Antibody Fv design against a Paracoccaceae OmpA family protein

The starting design is an antibody Fv that sits across helix, strand and loop residues of an OmpA family protein from Paracoccaceae. All structures here, and the effects of all substitutions, are computed rather than measured.

Target, possibly a single domain of the protein: MRRAIRENPGAVFLVEGHTDAVGSAAYNLLLSDRRAESVALALTEYFGVPPGNMIVQGYGESDLRVETQDPSQANRRAAVRNITPLLAGQR

Starting design: VH: EVQLVQSGAEVKKPGASVKVSCEASGYTFTDYAMNWVRQATGQGPEWMGWMIPIIGLKGYAQKFQGRVTLTGDTSISTAYMELSSLRSEDTAVYYCARDSGPIISSFSEEFALWGRGTLVTVSS VL: DIVMTQSPSILSASVGDRVTITCRASQTVSGYLAWYQQKPAEAPKLLIYKASNLQSGVPSRFSGSGSGTEFTLTISSLQPDDFGIYYCQQQFLRRINFGQGTKVEIK

The two are predicted to dock like this:
């Protein structure tokens, strides 16, 4: 992440938050958004990642890694993706 | 010249939805994020969300998640904000506002370019 | 969400005065803070971005400073055109929060 930004200062990373299917969809959107924000804050404060290179987005339960309505640690996650190619390739 | 032209004022009843348009001209619409900000009389601005037109990615303020939908039509350089389940507290002026810099080169969101605003009145 | 608190809520001053408005964030926003001026029936106008950078076309009597959680907007010599409402806006992590506003009135 820091190396990619050093090589391309305009690089854009999506910090995603996800939940399992337990709880309401509205609550899970809020929870996933807080999860993504916490990860992004940690990247900024502890690893020196510039906040301008990150987009923070919660997905709630809308993108399950394991298709189940039960509690699942695999679904409760945060992910960081380099989306710069998607933004550049659309031109 | 660079400008954002918004659709006209709306009067709605509680429970209805409203869709406000924002047409961009004078710049490459797909290079910039579009933001929506509302302001009730006597109140500070409230940011509602952003949308990245080139890939359709959106982010919503927590207060509006579940009621707001941000979309765009790149063929006519137009962004849309739709707010559902309207209440009297939703009476406000709604602005579109563009990020000052292109998405790829931007490190922050500040808004140098604003639409003139669209008054949405929600009354029984 | 980050709460942005401005002080004072209302500020009365004379033409020529030095005016200072403060904005406090509930947690660090680094230097990712903007200031806006708003006149009645108009959209906000960007004055300062990233705490201290003057937006093009804004008079040099406006300046911004601060980092972390405490920020100030200063008008070095208040002019008649400067009355209105001023808002701070945090930009950290593309999460946008505005302050409640500071009304600047001319005595």
């Amino acid at each position: 992440m820091r190396r990619a930004i050093r090589e391309n200062p305009g690089a854009v990373f999506l910090v995603e938050g996800h939940t399992d299917a337990v709880g309401s969809a509205a609550y899970n959107l809020l929870l996933s958004d807080r999860r993504a924000e916490s990860v992004a804050l940690a990247l900024t404060e502890y690893f020196g990642v510039p906040p301008g290179n990150m987009i923070v987005q919660g997905y709630g339960e809308s993108d399950l890694r394991v298709e189940t309505q039960d509690p699942s640690q695999a679904n409760r996650r945060a992910a960081v993706r380099n989306i710069t190619p998607l933004l550049a390739g659309q031109r | 010249e660079v400008q954002l032209v918004q659709s006209g004022a709306e009067v709605k009843k509680p429970g209805a939805s409203v869709k406000v348009s924002c047409e961009a001209s004078g710049y490459t619409f797909t290079d910039y994020a579009m933001n929506w900000v509302r302001q009730a009389t006597g109140q500070g601005p409230e940011w509602m969300g952003w949308m990245i037109p080139i890939i359709g990615l959106k982010g919503y303020a927590q207060k509006f998640q579940g009621r707001v939908t941000l979309t765009g039509d790149t063929s006519i350089s137009t962004a849309y904000m739709e707010l559902s389940s309207l209440r009297s507290e939703d009476t406000a002026v709604y602005y579109c506002a563009r990020d000052s810099g292109p998405i790829i080169s931007s490190f922050s969101e500040e808004f140098a370019l604003w639409g003139r605003g669209t008054l949405v009145t929600v009354s029984s | 969400d980050i709460v942005m608190t401005q002080s004072p809520s209302i500020l009365s001053a004379s033409v020529g005065d030095r005016v200072t408005i403060t904005c406090r964030a509930s947690q660090t926003v680094s230097g990712y803070l903007a200031w806006y001026q708003q006149k009645p029936a108009e959209a906000p106008k960007l004055l300062i971005y990233k705490a201290s950078n003057l937006q093009s076309g804004v008079p040099s009597r406006f300046s911004g400073s601060g980092s972390g959680t405490e920020f100030t907007l200063t008008i070095s010599s208040l002019q008649p055109d400067d009355f209105g409402i001023y808002y701070c806006q945090q930009q950290f992590l593309r999460r946008i929060n505005f302050g409640q506003g500071t009304k600047v009135e001319i005595k």

Binder residues carry the prefix H: (heavy chain) or L: (light chain), and unprefixed residues belong to the target. Numbering is sequential along each chain.

In CDR-H2, H:Trp50 rests on Ile55, while H:Ile54 and H:Ile55 meet Leu87. CDR-H3 adds H:Ile104 beside Leu87 and a backbone hydrogen bond from H:Phe107 to Gly52. L:Tyr32, L:Phe92 and L:Leu93 surround Pro51. Salt bridges join H:Asp31 to Arg91 and L:Arg95 to Asp33. Each variant is built on the template, meaning the best design so far, which is initially this one.

The first variant combines H:Ser106Arg in CDR-H3 with L:Arg95His in CDR-L3. The serine only grazes Gly52, and the arginine pairs with Asp33. Relative to the template, the variant is predicted to bind about the same, and it is not adopted. H:Arg106 lies against Gly52 and Asn53, and L:His95 hydrogen-bonds to Glu37. These contacts may offset the lost salt bridge.

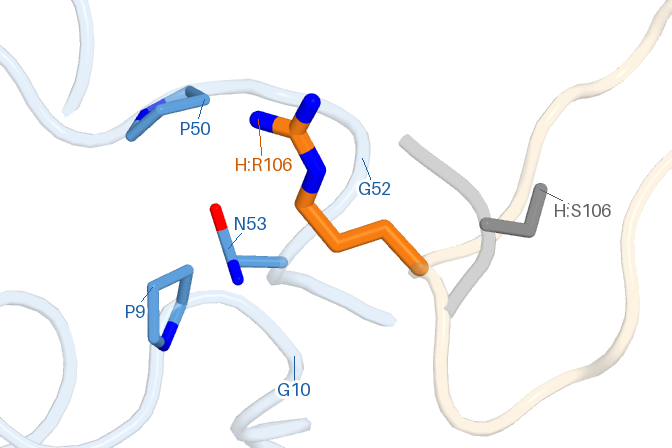
H:Ser106Arg near Gly52 and Asn53, with the old side chain gray, the new one orange and target residues blue. Throughout, dashed lines are the polar contacts of just the one model drawn; the description keeps to bonds found in a majority of the models.

H:Ile55Val and L:Gln27Tyr alter an isoleucine that rests on Leu86 and Leu87 and a CDR-L1 glutamine that brushes Glu37. We'd expect binding to be weaker than the template's, so both are dropped. The variant has no reliable modelled pose. Valine may be too short to cover the leucines, though the tyrosine could also be responsible.

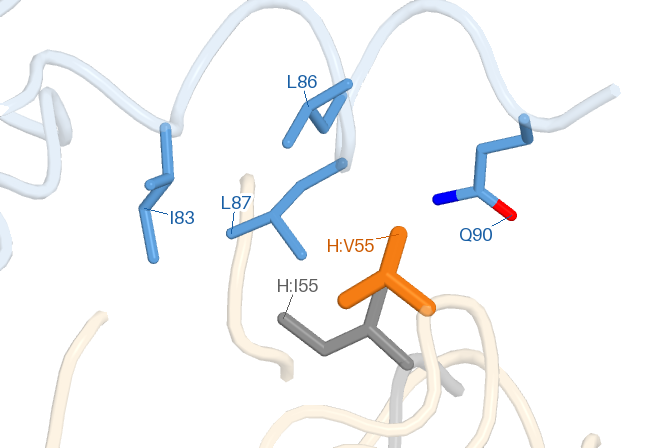
H:Ile55Val with Leu86 and Leu87.

H:Lys58Thr changes a CDR-H2 residue at the edge of Gln57, and H:Ser105Asn a CDR-H3 residue with no consistent target contact. Benchmarked against the template, this variant ranks higher for predicted binding and becomes the new template. The threonine still only skims Gln57, and the asparagine just reaches Gly10. Such light contacts do not explain the gain.

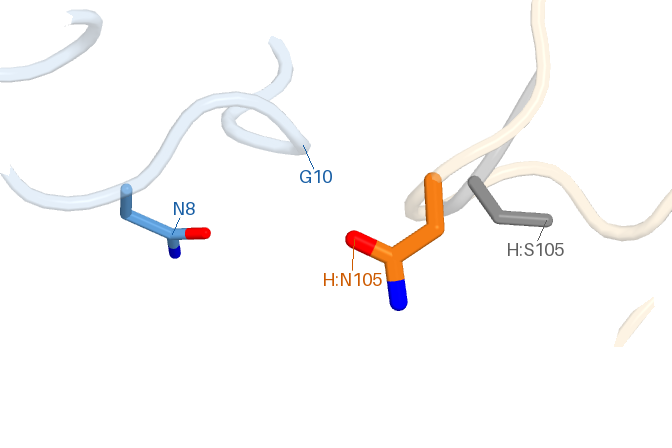
H:Ser105Asn with Asn8 and Gly10.

H:Ile104Glu replaces the side chain lying against Gly10, Leu87 and Ala88. The predicted affinity comes out behind the template's, and the isoleucine stays. No dependable pose emerges. A carboxylate is costly to strip of water, and this nonpolar patch probably offers little in return.

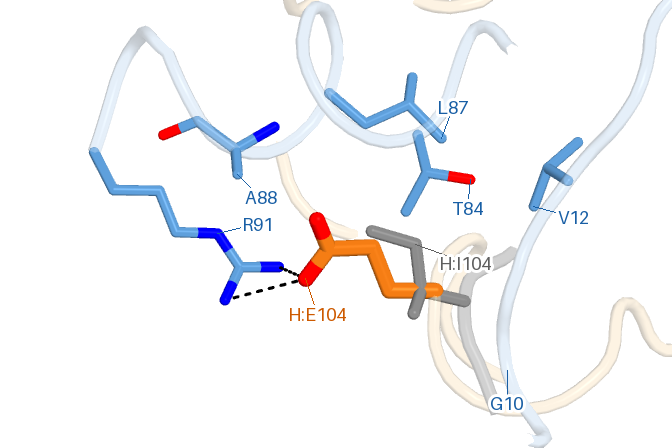
H:Ile104Glu with Gly10, Val12, Leu87 and Ala88.

H:Gly59Arg and L:Arg94Asp change a glycine that scarcely meets Gln57 and an arginine that leans on Ile55. Relative to the template, the variant is predicted to bind worse and is discarded. Its placement on the target is uncertain. Aspartate may be repelled by nearby Asp33 and Glu37, or the new arginine may not fit where glycine did.

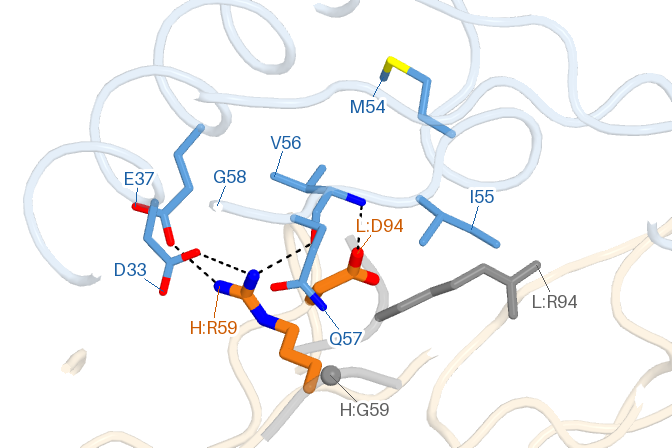
L:Arg94Asp and H:Gly59Arg with Asp33, Glu37, Ile55 and Gln57.

H:Glu109Arg in CDR-H3 and L:Ser30Lys in CDR-L1 both replace residues without a lasting target contact. We'd expect binding to be stronger than the template's, and both are carried forward. H:Arg109 hydrogen-bonds to the backbone of Pro51 and Met54, while L:Lys30 forms a salt bridge with Glu45. Arginine can donate hydrogen bonds to backbone carbonyls, which glutamate normally cannot. Either new interaction may contribute.

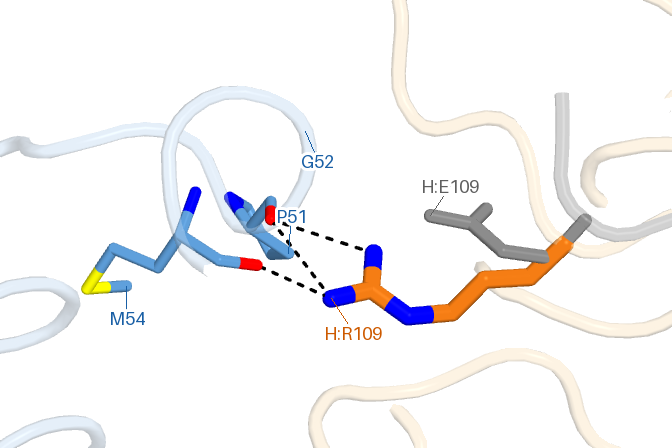
H:Glu109Arg with Pro51, Gly52 and Met54.

H:Ile54Phe and L:Arg95Leu change an isoleucine on Leu87 and an arginine that now pairs with Glu37. Benchmarked against the template, the variant ranks lower for predicted binding and is set aside. The phenylalanine spreads over Leu86, Leu87 and Gly89, but L:Leu95 makes no stable contact. The extra packing may not repay the loss of a polar partner for Glu37.

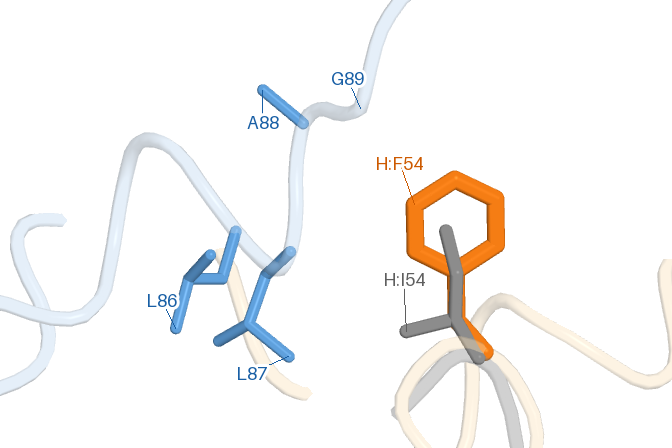
H:Ile54Phe with Leu86, Leu87 and Gly89.

L:Leu93Gln and L:Arg95Pro both fall in CDR-L3, where the leucine nestles among Ala40, Leu41 and Pro51 and the arginine bridges to Glu37. The predicted affinity comes out far behind, leaving the template unchanged. The complex cannot be modelled with confidence. Glutamine puts a polar group into a nonpolar site, while proline removes the charge and may distort the loop. Their shares cannot be separated.

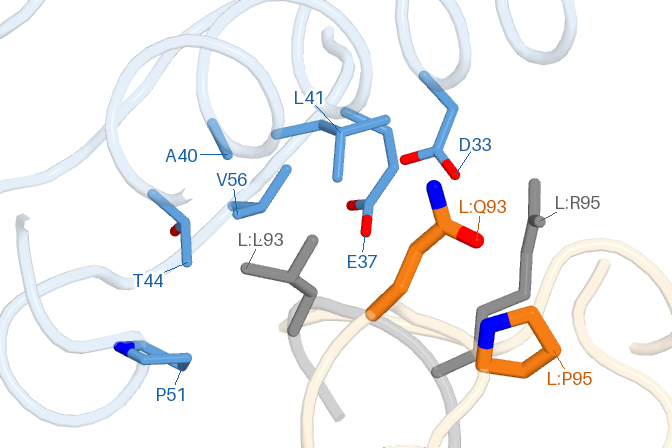
L:Leu93Gln and L:Arg95Pro with Glu37, Ala40, Leu41 and Pro51.

H:Phe107Leu comes with H:Arg109Glu. The phenylalanine bonds backbone to backbone with Gly52 and touches Gly52 and Ile55, and the arginine holds the backbone of Pro51 and Met54. Relative to the template, this variant is predicted to bind worse, so neither is kept. Leucine preserves the phenylalanine's contacts, but the glutamate loses hold of the target. Elsewhere, L:Arg94 gives up a salt bridge with Asp33 and its packing on Val56. The pattern points toward the reversal at H:109, without isolating it.

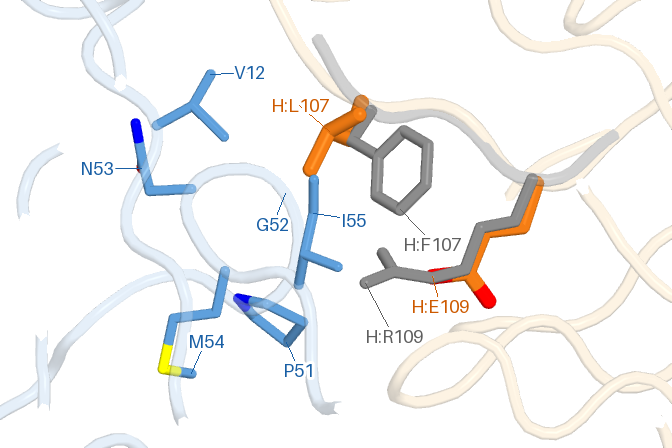
H:Phe107Leu and H:Arg109Glu with Pro51, Gly52, Met54 and Ile55.

H:Phe107His changes the same residue beside Gly52 and Ile55, together with L:Arg94Asn, at an arginine that pairs with Asp33, rests on Val56 and hydrogen-bonds to Gln57. We'd expect weaker binding than the template's, and the variant is not retained. Histidine only grazes Gly52, and asparagine only skims Met54, Ile55 and Val56. H:Arg109 also loses its bond to Met54, and L:Leu93 leaves Pro51. The smaller side chains seem to loosen the surrounding interface.

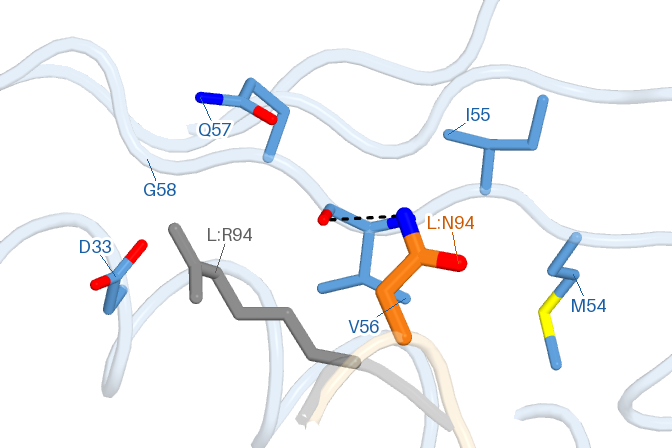
L:Arg94Asn with Asp33, Val56 and Gln57.

L:Leu93Phe alters only the leucine among Ala40, Leu41 and Pro51. Benchmarked against the template, it ranks far lower for predicted binding, and leucine remains. No trustworthy pose is found. Phenylalanine is also hydrophobic, so the likely problem is shape, with a rigid ring too bulky for the site.

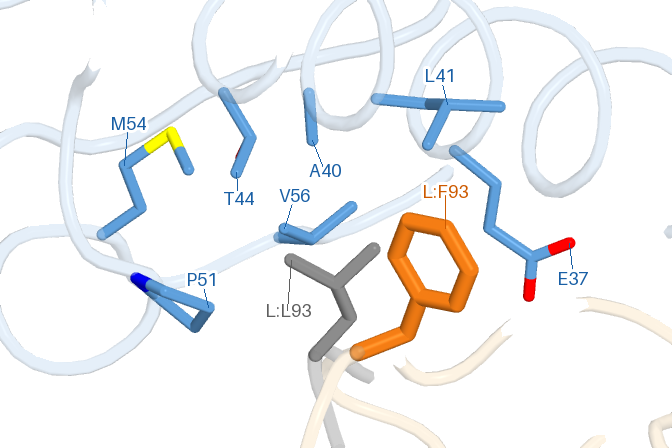
L:Leu93Phe with Ala40, Leu41 and Pro51.

H:Asp99Asn and H:Ile104Tyr change a CDR-H3 aspartate with no regular target contact and the isoleucine now on Leu87 and Ala88. The predicted affinity comes out ahead, making this the template. H:Asn99 stays off the target, and the tyrosine keeps the isoleucine's partners. H:Ile103 now reaches Leu87 and H:Ser106 gains a backbone hydrogen bond with Gly10, although H:Leu57 loses contact with Leu14. The loop appears to seat better, through either substitution or both. Unlike glutamate, tyrosine offers the patch a broad nonpolar face.

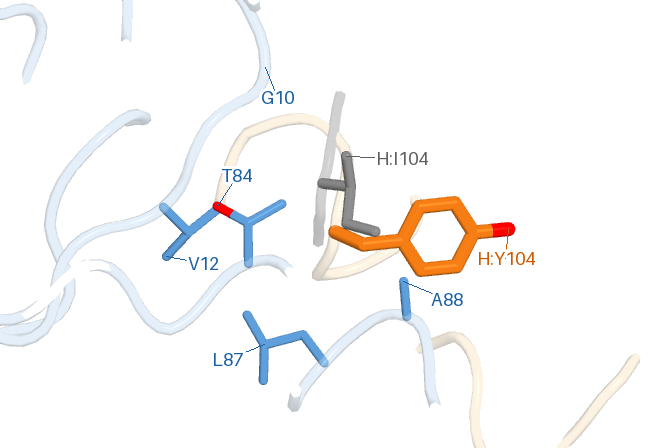
H:Ile104Tyr with Gly10, Leu87 and Ala88.

H:Leu57Met replaces a CDR-H2 leucine that currently lies against Tyr59. Relative to the template, the variant is predicted to bind better, and it is carried forward. Methionine packs against Leu14, restoring the contact just lost. Its longer, unbranched side chain plausibly reaches this strand residue more easily.

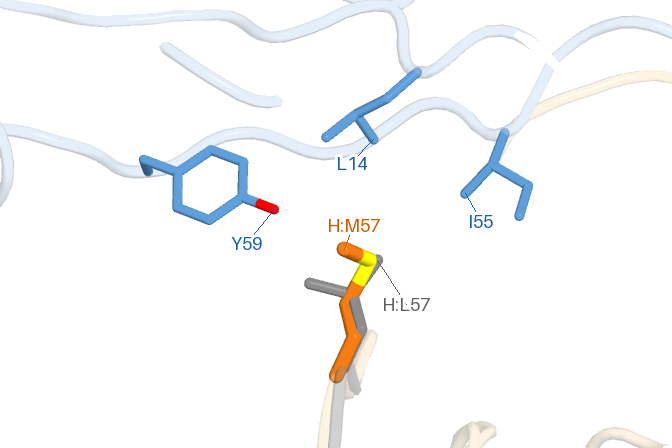
H:Leu57Met with Leu14, Ile55 and Tyr59.

H:Thr58Lys and H:Arg109Asn change the threonine at the fringe of Gln57 and the arginine bonded to the backbone of Pro51 and Met54. We'd expect binding to be far weaker than the template's, so both are rejected. The pose becomes unreliable. Asparagine is probably too short to make the arginine's bonds, but the variant also undoes part of an earlier favorable pair, so the lysine may matter too.

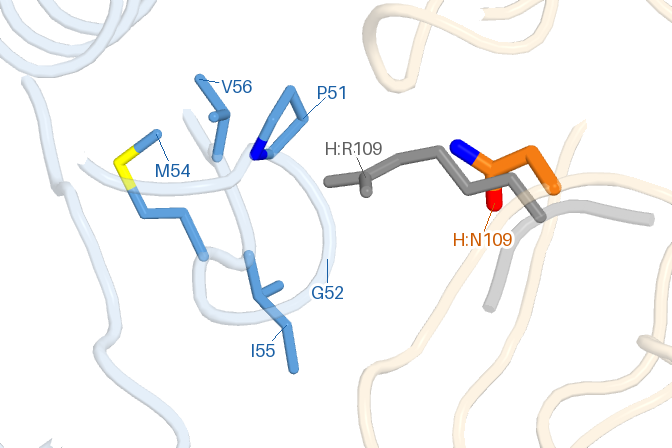
H:Arg109Asn with Pro51 and Met54.

L:Tyr32Lys and L:Phe92Glu replace a tyrosine on Pro51 and a phenylalanine on Leu41, Thr44 and Pro51. Benchmarked against the template, the variant ranks far lower for predicted binding and is dropped. It yields no credible pose. Aromatic rings pack well against proline, and charged side chains likely cannot provide that cover.

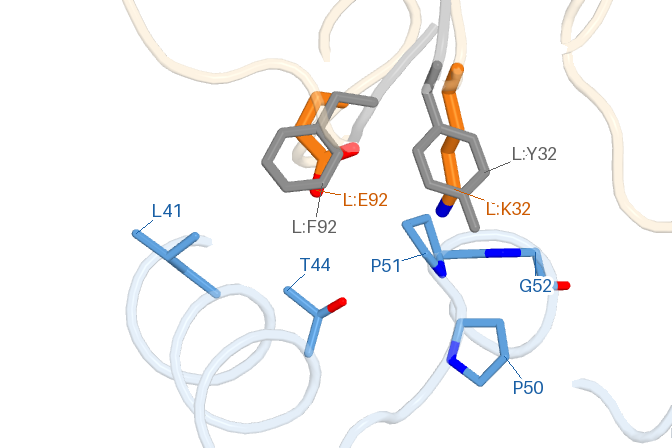
L:Phe92Glu and L:Tyr32Lys with Leu41, Thr44 and Pro51, the variant laid onto the earlier design's pose.

The best design overall is the template reached with H:Leu57Met, which also carries H:Lys58Thr, H:Asp99Asn, H:Ile104Tyr, H:Ser105Asn, H:Glu109Arg and L:Ser30Lys. It is predicted to bind far better than the start, with a confidently modelled interface.

Final design: VH: EVQLVQSGAEVKKPGASVKVSCEASGYTFTDYAMNWVRQATGQGPEWMGWMIPIIGMTGYAQKFQGRVTLTGDTSISTAYMELSSLRSEDTAVYYCARNSGPIYNSFSREFALWGRGTLVTVSS VL: DIVMTQSPSILSASVGDRVTITCRASQTVKGYLAWYQQKPAEAPKLLIYKASNLQSGVPSRFSGSGSGTEFTLTISSLQPDDFGIYYCQQQFLRRINFGQGTKVEIK

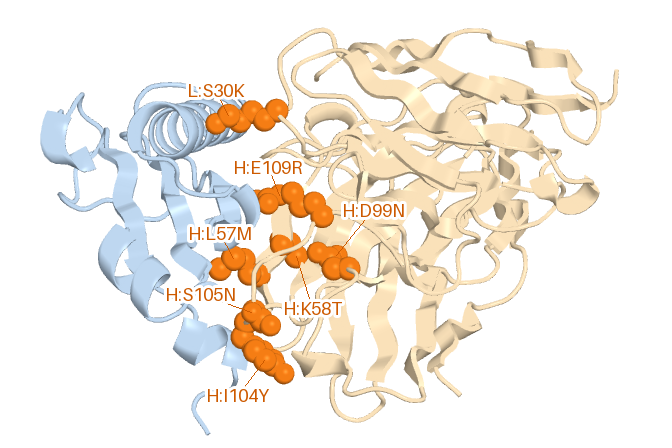
The final complex, with the target pale blue, the binder pale orange and side chains that differ from the start as orange spheres.

On this target, the predictions favor nonpolar cover in two main places. Around Pro51 and Leu41, they favor aromatics at L:32 and L:92 and leucine at L:93. Around Leu87, they favor isoleucines at H:52, H:54, H:55 and H:103, with tyrosine at H:104. Between these, H:Trp50 and H:Phe107 cover Ile55, and methionine at H:57 reaches Leu14.

The favored polar contacts are arginines at L:94 and L:95 facing Asp33 and Glu37, arginine at H:109 facing the backbone of Pro51 and Met54, and backbone bonds from H:106 and H:107 to Gly10 and Gly52. Histidine may be tolerated at L:95. The clearest things to avoid, each tested alone, are glutamate at H:104 and phenylalanine at L:93. Paired substitutions also argue, less directly, against charges on the Pro51 patch and against short, acidic or nonpolar replacements for those arginines.